# Editing an antibody against a phage helix-turn-helix protein

The target was a helix-turn-helix DNA binding domain protein from an unclassified Caudoviricetes phage, possibly just one domain of it: MSTSHMDMSGQILAALRRKAEAMTVGEVVDAVHRASGIRWHRSSVERALRRMVAGGMVDAVRQEAGSPRFEVTQ

The starting binder was an antibody Fv: VH: QVQLQQSGAELVKPGASVKLSCTPSGFDITKYLMQWVKQRPEQGLEWIGRILPQVGVTKYDPKFQGKATITADTSSNTAYLQLSSLTSEDTAVYYCASLELSYYSDDYKIYWGQGTTVTVSS VL: DIEMTQSPSSLGVSVGEKVTMSCKSSQNLLVFDDADNALAWYQQKPGQSPKLLIYWSSTRDSGVPDRFTGTGSGTDFTLTISSVKAEDLAVYYCQQFLAVPLTFGAGTKLELK

Here is the predicted structure of the unmutated complex.
């Protein structure tokens, strides 16, 4: 059974799949907001991304400067 | 608890190829990111690469490009590591390690096989 | 590639002793704020597969005794065993999981005196 937690995580994954390029946390928040009308707290999105990185669904993309970026595991 | 069953030990000659297998017990391989790790005698762990069996995409450490080929067969629920053009440097224990795919759990669910010993002997 | 450097290569200890071992990465492993470093610690006993002890630099895996503690952030990490038991004889590896290829340190071998 889905929960609101699962719904946010699914929205994040969908947003990452739609973009051809890796996104920052802020870009993910914005992309999910545009697609769903819901602006999740940044910290909630970060926590979900951490789970997805640990869970093999998302890769972190190291940046020399600036915020880390995230993309669906290739 | 997930268990990964690896194929038996291999004694092979230089120049040959070998194909190792790794099968999750009772669980669908498409639920995992399957990884392979090499350990030479009395040496450390080397990550070889991974496959996402759900879609068949792979990533390799560049050091193993051309040496290792990772595949998965979802119908037999098995991941494979093929090693080609074997030399004494390939004598090692080869582990498979599976990461359970998840996007809503805080757990880091990684499981290791028992390892397969490959001995390359002239 | 992200290089992982462990020290010391081996360490002799007595049962009950506190031990620490170091892991340094060539690149910053911080994914989010200070607490979220993409670093794991593994224990490997003779003849056995590696066993996950700690992930996200400081989170103990289920069933790992609380005598094992991971600390550090960025590029410098430490594994501490507060009171060594005989069953802790093993090689300990750190591993980064920030970027492909994933990489391990060379290991710290823990031996009883």
């Amino acid at each position: 059974m889905s929960t609101s937690h699962m719904d946010m995580s699914g929205q994040i994954l969908a947003a990452l799949r739609r973009k051809a390029e890796a996104m920052t946390v802020g870009e993910v928040v914005d992309a999910v907001h545009r697609a769903s009308g819901i602006r999740w707290h940044r910290s909630s999105v970060e926590r979900a991304l951490r789970r997805m990185v640990a869970g093999g669904m998302v890769d972190a993309v190291r940046q020399e400067a600036g915020s880390p970026r995230f993309e669906v595991t290739q | 608890q997930v268990q990964l069953q690896q194929s038996g030990a291999e004694l092979v000659k230089p120049g040959a190829s070998v194909k190792l297998s790794c099968t999750p017990s009772g669980f669908d391989i498409t639920k995992y990111l399957m990884q392979w790790v090499k350990q030479r005698p009395e040496q450390g762990l080397e990550w070889i690469g991974r496959i996402l069996p759900q879609v068949g995409v792979t990533k390799y450490d560049p050091k193993f490009q051309g040496k290792a080929t990772i595949t998965a067969d979802t119908s037999s629920n098995t991941a494979y590591l093929q090693l080609s053009s074997l030399t004494s440097e390939d004598t090692a224990v080869y582990y498979c390690a599976s990461l359970e795919l998840s996007y809503y759990s805080d757990d880091y669910k990684i499981y290791w096989g028992q390892g397969t010993t490959v001995t390359v002997s002239s | 590639d992200i290089e992982m450097t462990q020290s010391p290569s081996s360490l002799g200890v007595s049962v009950g002793e506190k031990v620490t071992m170091s892991c340094k990465s060539s690149q910053n492993l911080l994914v989010f704020d200070d607490a979220d470093n993409a670093l794991a610690w593994y224990q490997q006993k003779p003849g056995q597969s590696p066993k996950l002890l700690i992930y996200w630099s400081s989170t103990r895996d289920s069933g790992v005794p609380d005598r094992f503690t991971g600390t550090g952030s960025g590029t410098d990490f430490t594994l501490t065993i507060s009171s060594v038991k005989a069953e802790d004889l093993a090689v300990y590896y750190c591993q980064q999981f920030l970027a492909v290829p994933l990489t391990f340190g060379a290991g710290t071998k823990l031996e009883l005196k």

Binder residues are marked HC (heavy chain) or LC (light chain) and numbered sequentially along each chain. All structures and binding changes were computed, and none was measured in the lab.

The site centred on a target helix bearing Glu46, Arg50, Arg51 and Ala54, and the loop after it, containing Gly56 and Met57. CDR-H3 covered the end of the helix and that loop. CDR-L1 lay against Arg50 and the strand residues Arg62 and Phe70, while CDR-H2 reached Asp59 and Gln74. This antibody was the first working design.

## HC R50F, S102Y, Y104F and Y108H

HC Arg50 formed a salt bridge with target Asp59 and a hydrogen bond to the Gln74 backbone. HC Ser102 shared a backbone hydrogen bond with target Gly55, HC Tyr104 grazed Arg51, and HC Tyr108 rested on Ala54.

The prediction placed this mutant below the working design, and it was dropped. No reliable pose emerged, so the contacts could not explain the loss or single out an edit.

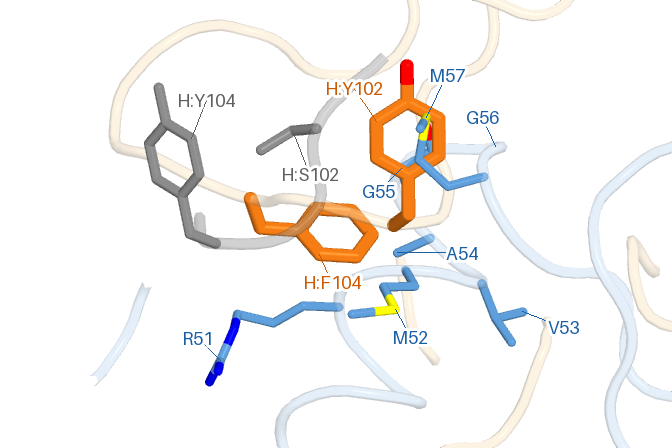
HC S102Y and Y104F, laid onto the earlier pose, beside target Arg51 to Met57, with old side chains gray, new ones orange and target residues blue. Each close-up shows one of several predicted models, with close polar atoms joined by dashes; the text follows the consensus of the predictions, so the two can differ.

## LC D36K

LC Asp36 lay against target Arg50 and formed a salt bridge with it. For the D36K mutant, predicted affinity held about steady, and the aspartate stayed.

The lysine still touched Arg50, while LC Asp34 picked up a salt bridge to it. That neighbouring acid may have cushioned the charge reversal.

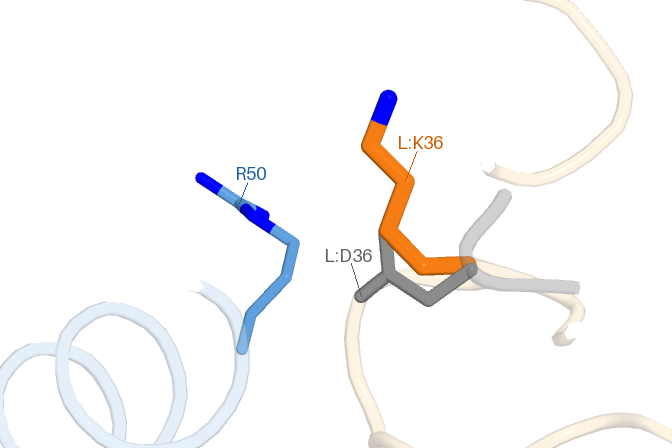
LC D36K beside target Arg50.

## HC L33I, R50K and S102N with LC Q27M

HC Leu33 brushed target Gly56, HC Arg50 held Asp59 and Gln74, HC Ser102 bonded to Gly55, and LC Gln27 leaned on Arg62.

With these edits, modelled affinity fell, and none was kept. Leucine to isoleucine and arginine to lysine look conservative, but without a dependable pose the cause remained unclear.

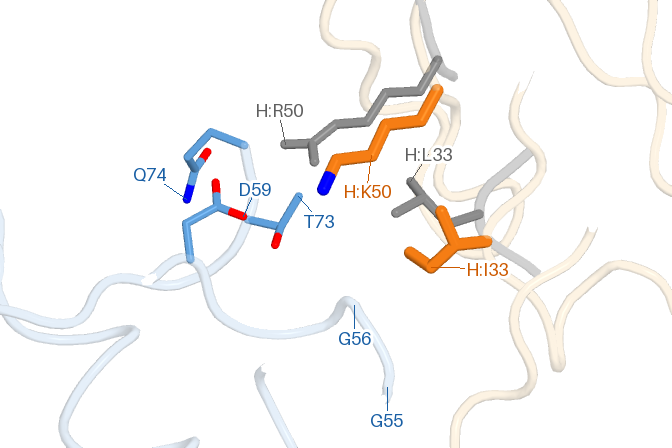
HC R50K and L33I near target Gly56, Asp59 and Gln74.

## HC L101I

HC Leu101, in CDR-H3, sat against target Gly56 and Met57. Versus the working design, this mutant was predicted to be the weaker binder and was set aside.

Its placement was uncertain. Isoleucine branches closer to the backbone than leucine, which may have fitted poorly in this version of the interface.

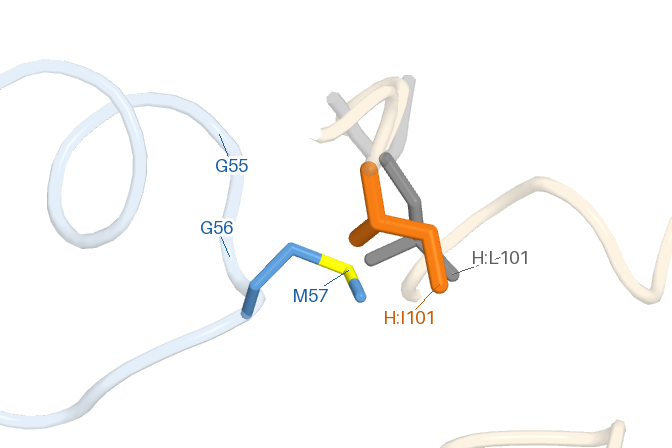
HC L101I, laid onto the earlier pose, by target Gly55, Gly56 and Met57.

## HC Y103L

HC Tyr103 contacted target Ser9, Met52 and Met57. Predicted binding under Y103L improved, and this mutant became the working design.

Leucine kept both methionines and reached target Leu13 in place of Ser9, suggesting that this greasy patch suited a compact aliphatic side chain better than a phenol. Elsewhere, HC Tyr104 gained contact with Ser9, and target Arg62 traded its contact with LC Gln27 for a hydrogen bond to the LC Leu30 backbone.

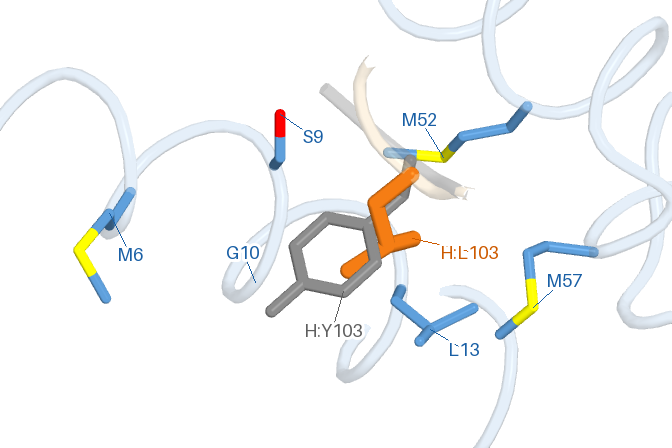
HC Y103L among target Ser9, Leu13, Met52 and Met57.

## HC S102W

HC Ser102 was hydrogen-bonded to target Gly55, backbone to backbone. The computation placed S102W far below the working design, so serine remained.

No trustworthy pose was found. A bond between backbones brings two chains close together, and there may have been no room for a bulky indole.

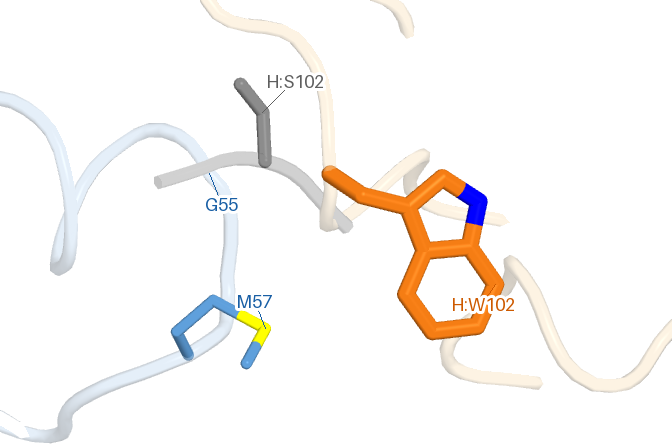
HC S102W, laid onto the earlier pose, near target Gly55 and Met57.

## LC L30S

The backbone of LC Leu30 hydrogen-bonded to target Arg62. For the L30S mutant, computed affinity was about unchanged, and the edit was not adopted.

Serine made no lasting target contact, and LC Leu98 also lost touch with Arg62. These contacts apparently contributed little.

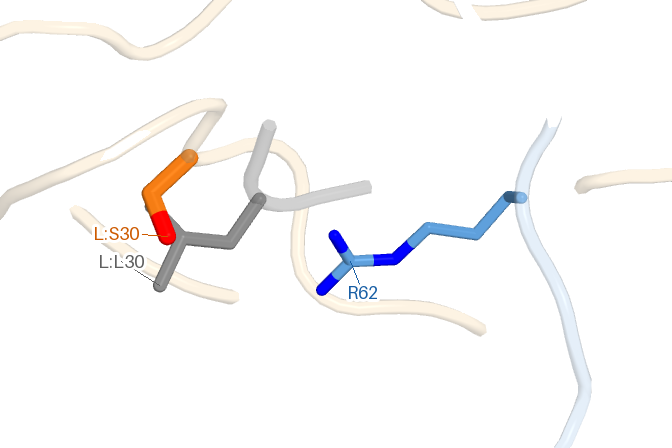
LC L30S beside target Arg62.

## LC F32Y

LC Phe32 nestled among target Glu46, Leu49, Arg50 and Phe70. With F32Y, predicted affinity fell sharply, and phenylalanine was retained.

The pose shifted, and tyrosine kept Glu46 and Arg50 but lost Leu49 and Phe70. Burying a hydroxyl takes space and a hydrogen-bond partner, which this hydrophobic spot probably could not offer.

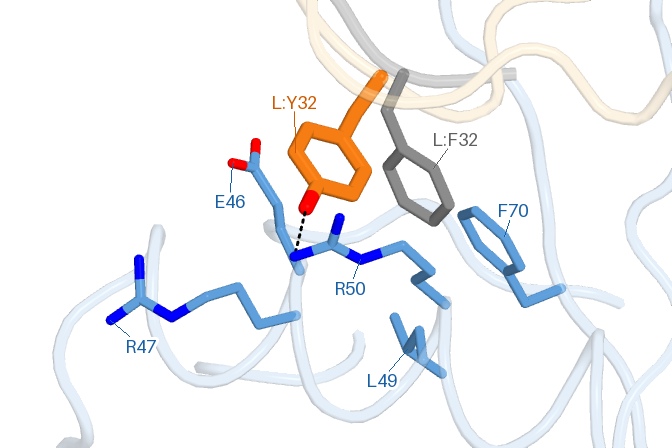
LC F32Y with target Glu46, Leu49, Arg50 and Phe70.

## HC D106Y and D107M with LC F32V and D36Q

HC Asp106 touched target Arg51, and HC Asp107 skimmed Ala54. LC Phe32 sat between the target helix and Phe70, and LC Asp36 paired with Arg50. Versus the working design, this mutant was expected to be a much weaker binder and was discarded.

HC Tyr106 touched both arginines and hydrogen-bonded to Arg50, while HC Met107 stayed marginal. LC Val32 lost target Leu49, LC Gln36 lost the salt bridge, and LC Leu30 lost its bond to Arg62. Removing a ring and three acids near a positively charged helix plausibly hurt, though the effects could not be separated.

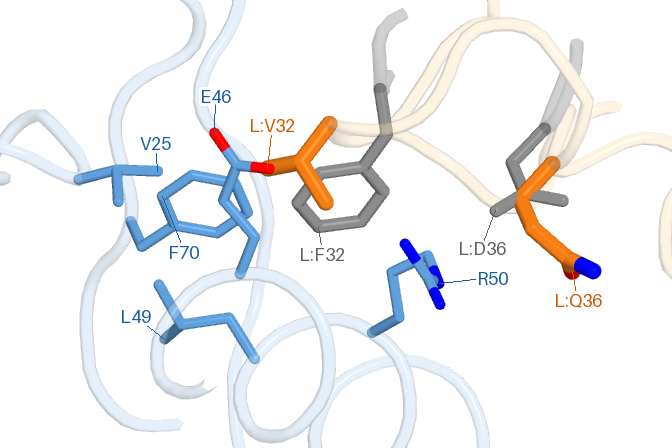
LC F32V and D36Q near target Glu46, Leu49, Arg50 and Phe70.

## LC F32L

Here LC Phe32, with its contacts to target Glu46, Leu49, Arg50 and Phe70, was edited alone. Modelled binding under F32L was impaired, and the working design stood.

Leucine reached only Glu46 and Phe70. Hydrophobicity alone seemed insufficient, with a flat ring better able to span the site.

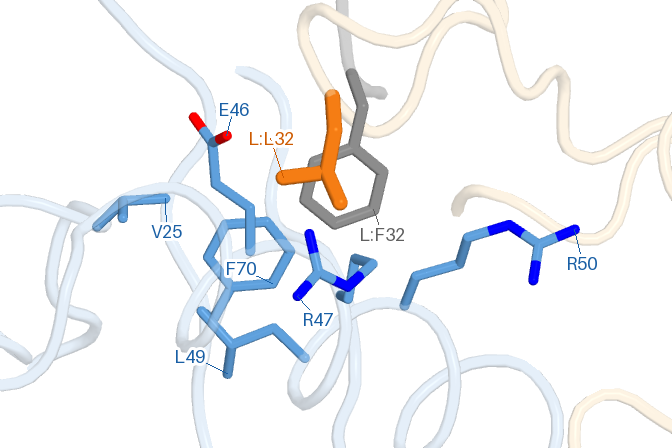
LC F32L with target Val25, Glu46, Leu49, Arg50 and Phe70.

## HC S102H, L103N and S105A with LC F32R

HC Ser102 bonded to target Gly55, HC Leu103 met Leu13 and both methionines, HC Ser105 grazed Arg51, and LC Phe32 occupied its niche beside Phe70.

The prediction put this mutant far below the working design, and it was dropped. It had no reliable pose. Placing polar groups on two hydrophobic patches was one likely cost, and enlarging HC Ser102 another.

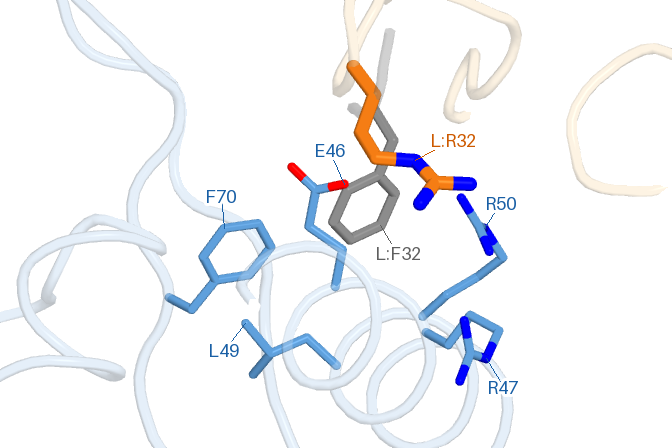
LC F32R, laid onto the earlier pose, among target Glu46, Leu49, Arg50 and Phe70.

## LC N28L

LC Asn28 only just reached target Arg62. For the N28L mutant, expected affinity stayed roughly level, and asparagine remained.

Leucine lay more fully against Arg62, so an added contact did not guarantee a predicted gain.

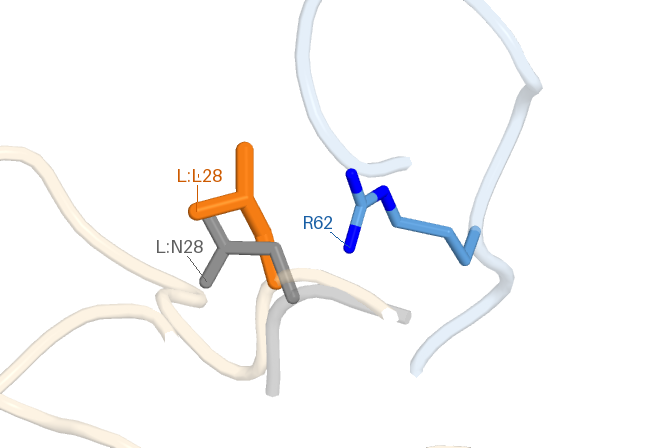
LC N28L beside target Arg62.

## LC A38F

LC Ala38, in CDR-L1, had no consistent contact with the target. With A38F, predicted affinity rose greatly, and the edit joined HC Y103L in the working design.

The ring lay across target Arg50, Val53 and Ala54, probably covering helix surface that alanine could not reach. The pose also shifted. HC Leu33 and Leu101 settled on target Gly55, and HC Leu52 on Met57. HC Leu33 left Thr73, and HC Arg50 released Asp59 and Gln74, so those polar bonds appeared dispensable in the new pose.

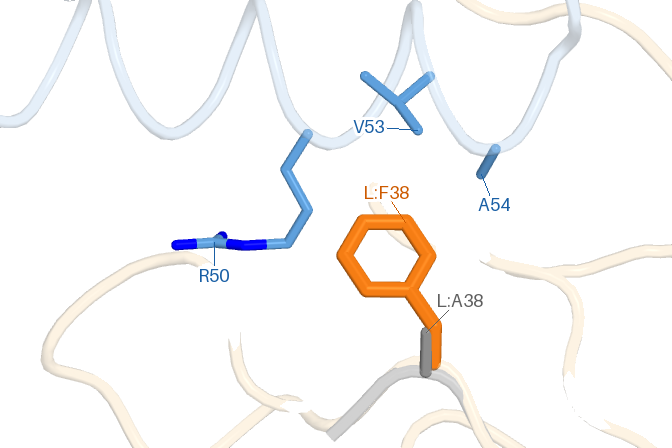
LC A38F, with the old binder laid onto the new pose, against target Arg50, Val53 and Ala54.

## HC P53L, L101V and S105T with LC V31L

HC Pro53 made no stable target contact, HC Leu101 rested on target Gly55, HC Ser105 brushed Arg51, and LC Val31 touched Pro68 and Phe70. Versus the working design, this mutant was predicted to be the stronger binder, and all four edits were carried forward.

LC Leu31 extended its reach to target Ala60, while the three new HC residues touched the target lightly or not at all. HC Leu52 gained Gly56 and HC Val57 gained Thr73. Meanwhile HC Leu33 loosened from Gly55, LC Gln27 lost a hydrogen bond to Arg62, and LC Phe32 lost Leu49. Fuller packing by LC Leu31 may have helped, but no edit was isolated.

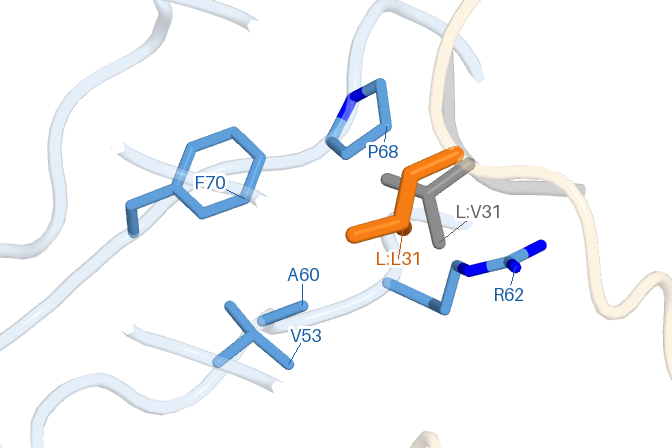
LC V31L near target Ala60, Pro68 and Phe70.

## HC L33S and Y104E with LC N28M and W56I

HC Leu33 skimmed target Gly55, and HC Tyr104 lay against Asp7 and hydrogen-bonded to it. The LC Asn28 backbone bonded to Arg62, and LC Trp56 covered Arg50 and Ala54. Predicted binding under these edits was impaired, and they were not kept.

HC Glu104 lost Asp7, perhaps through charge repulsion, and merely grazed Arg51. LC Ile56 made no steady contact. HC Ser33 and LC Met28 behaved like their predecessors, while HC Val101 and Leu103 gained target Met57. The two lost aromatics were the likeliest causes, though neither was tested alone.

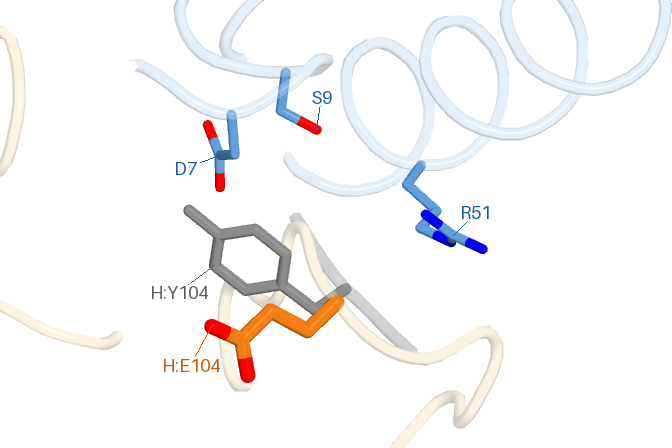
HC Y104E with target Asp7, Ser9 and Arg51.

## The final design

The best design carried HC P53L, L101V, Y103L and S105T with LC V31L and A38F. Its interface was modelled with confidence, and it was predicted to bind far better than the start.

Its sequence was: VH: QVQLQQSGAELVKPGASVKLSCTPSGFDITKYLMQWVKQRPEQGLEWIGRILLQVGVTKYDPKFQGKATITADTSSNTAYLQLSSLTSEDTAVYYCASLEVSLYTDDYKIYWGQGTTVTVSS VL: DIEMTQSPSSLGVSVGEKVTMSCKSSQNLLLFDDADNFLAWYQQKPGQSPKLLIYWSSTRDSGVPDRFTGTGSGTDFTLTISSVKAEDLAVYYCQQFLAVPLTFGAGTKLELK

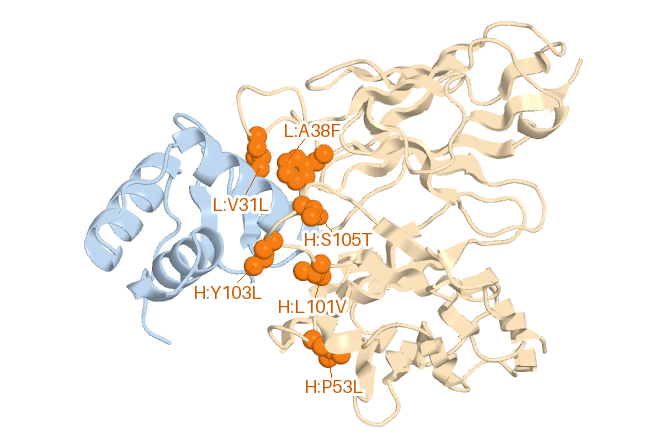
The whole final complex, with the target pale blue, the binder pale orange and side chains that differ from the start as orange spheres.

## What this target wants

The predictions favored aromatic cover along the target helix. LC Phe38 on Arg50, Val53 and Ala54 gave the largest gain, alongside LC Trp56. LC position 32 preferred phenylalanine to both tyrosine and leucine. Aliphatic side chains suited the flanks, with HC Leu103 at target Met52 and, less certainly, LC Leu31 at Ala60, Pro68 and Phe70.

The favored design also surrounded target Arg50 with acids: LC Asp34, LC Asp36 and HC Asp106, the last also pairing with Arg51. Reversing the charge of LC Asp36 alone was tolerated. HC Tyr104 supplied a hydrogen bond to target Asp7, whereas single edits near Arg62 made little difference.

The predictions argued against replacing LC Phe32 or enlarging HC Ser102, since every mutant that did either fared worse. More tentatively, because these edits came in groups, they disfavored a polar residue at HC position 103, removing several acids at once, and giving up the rings of HC Tyr104 and LC Trp56.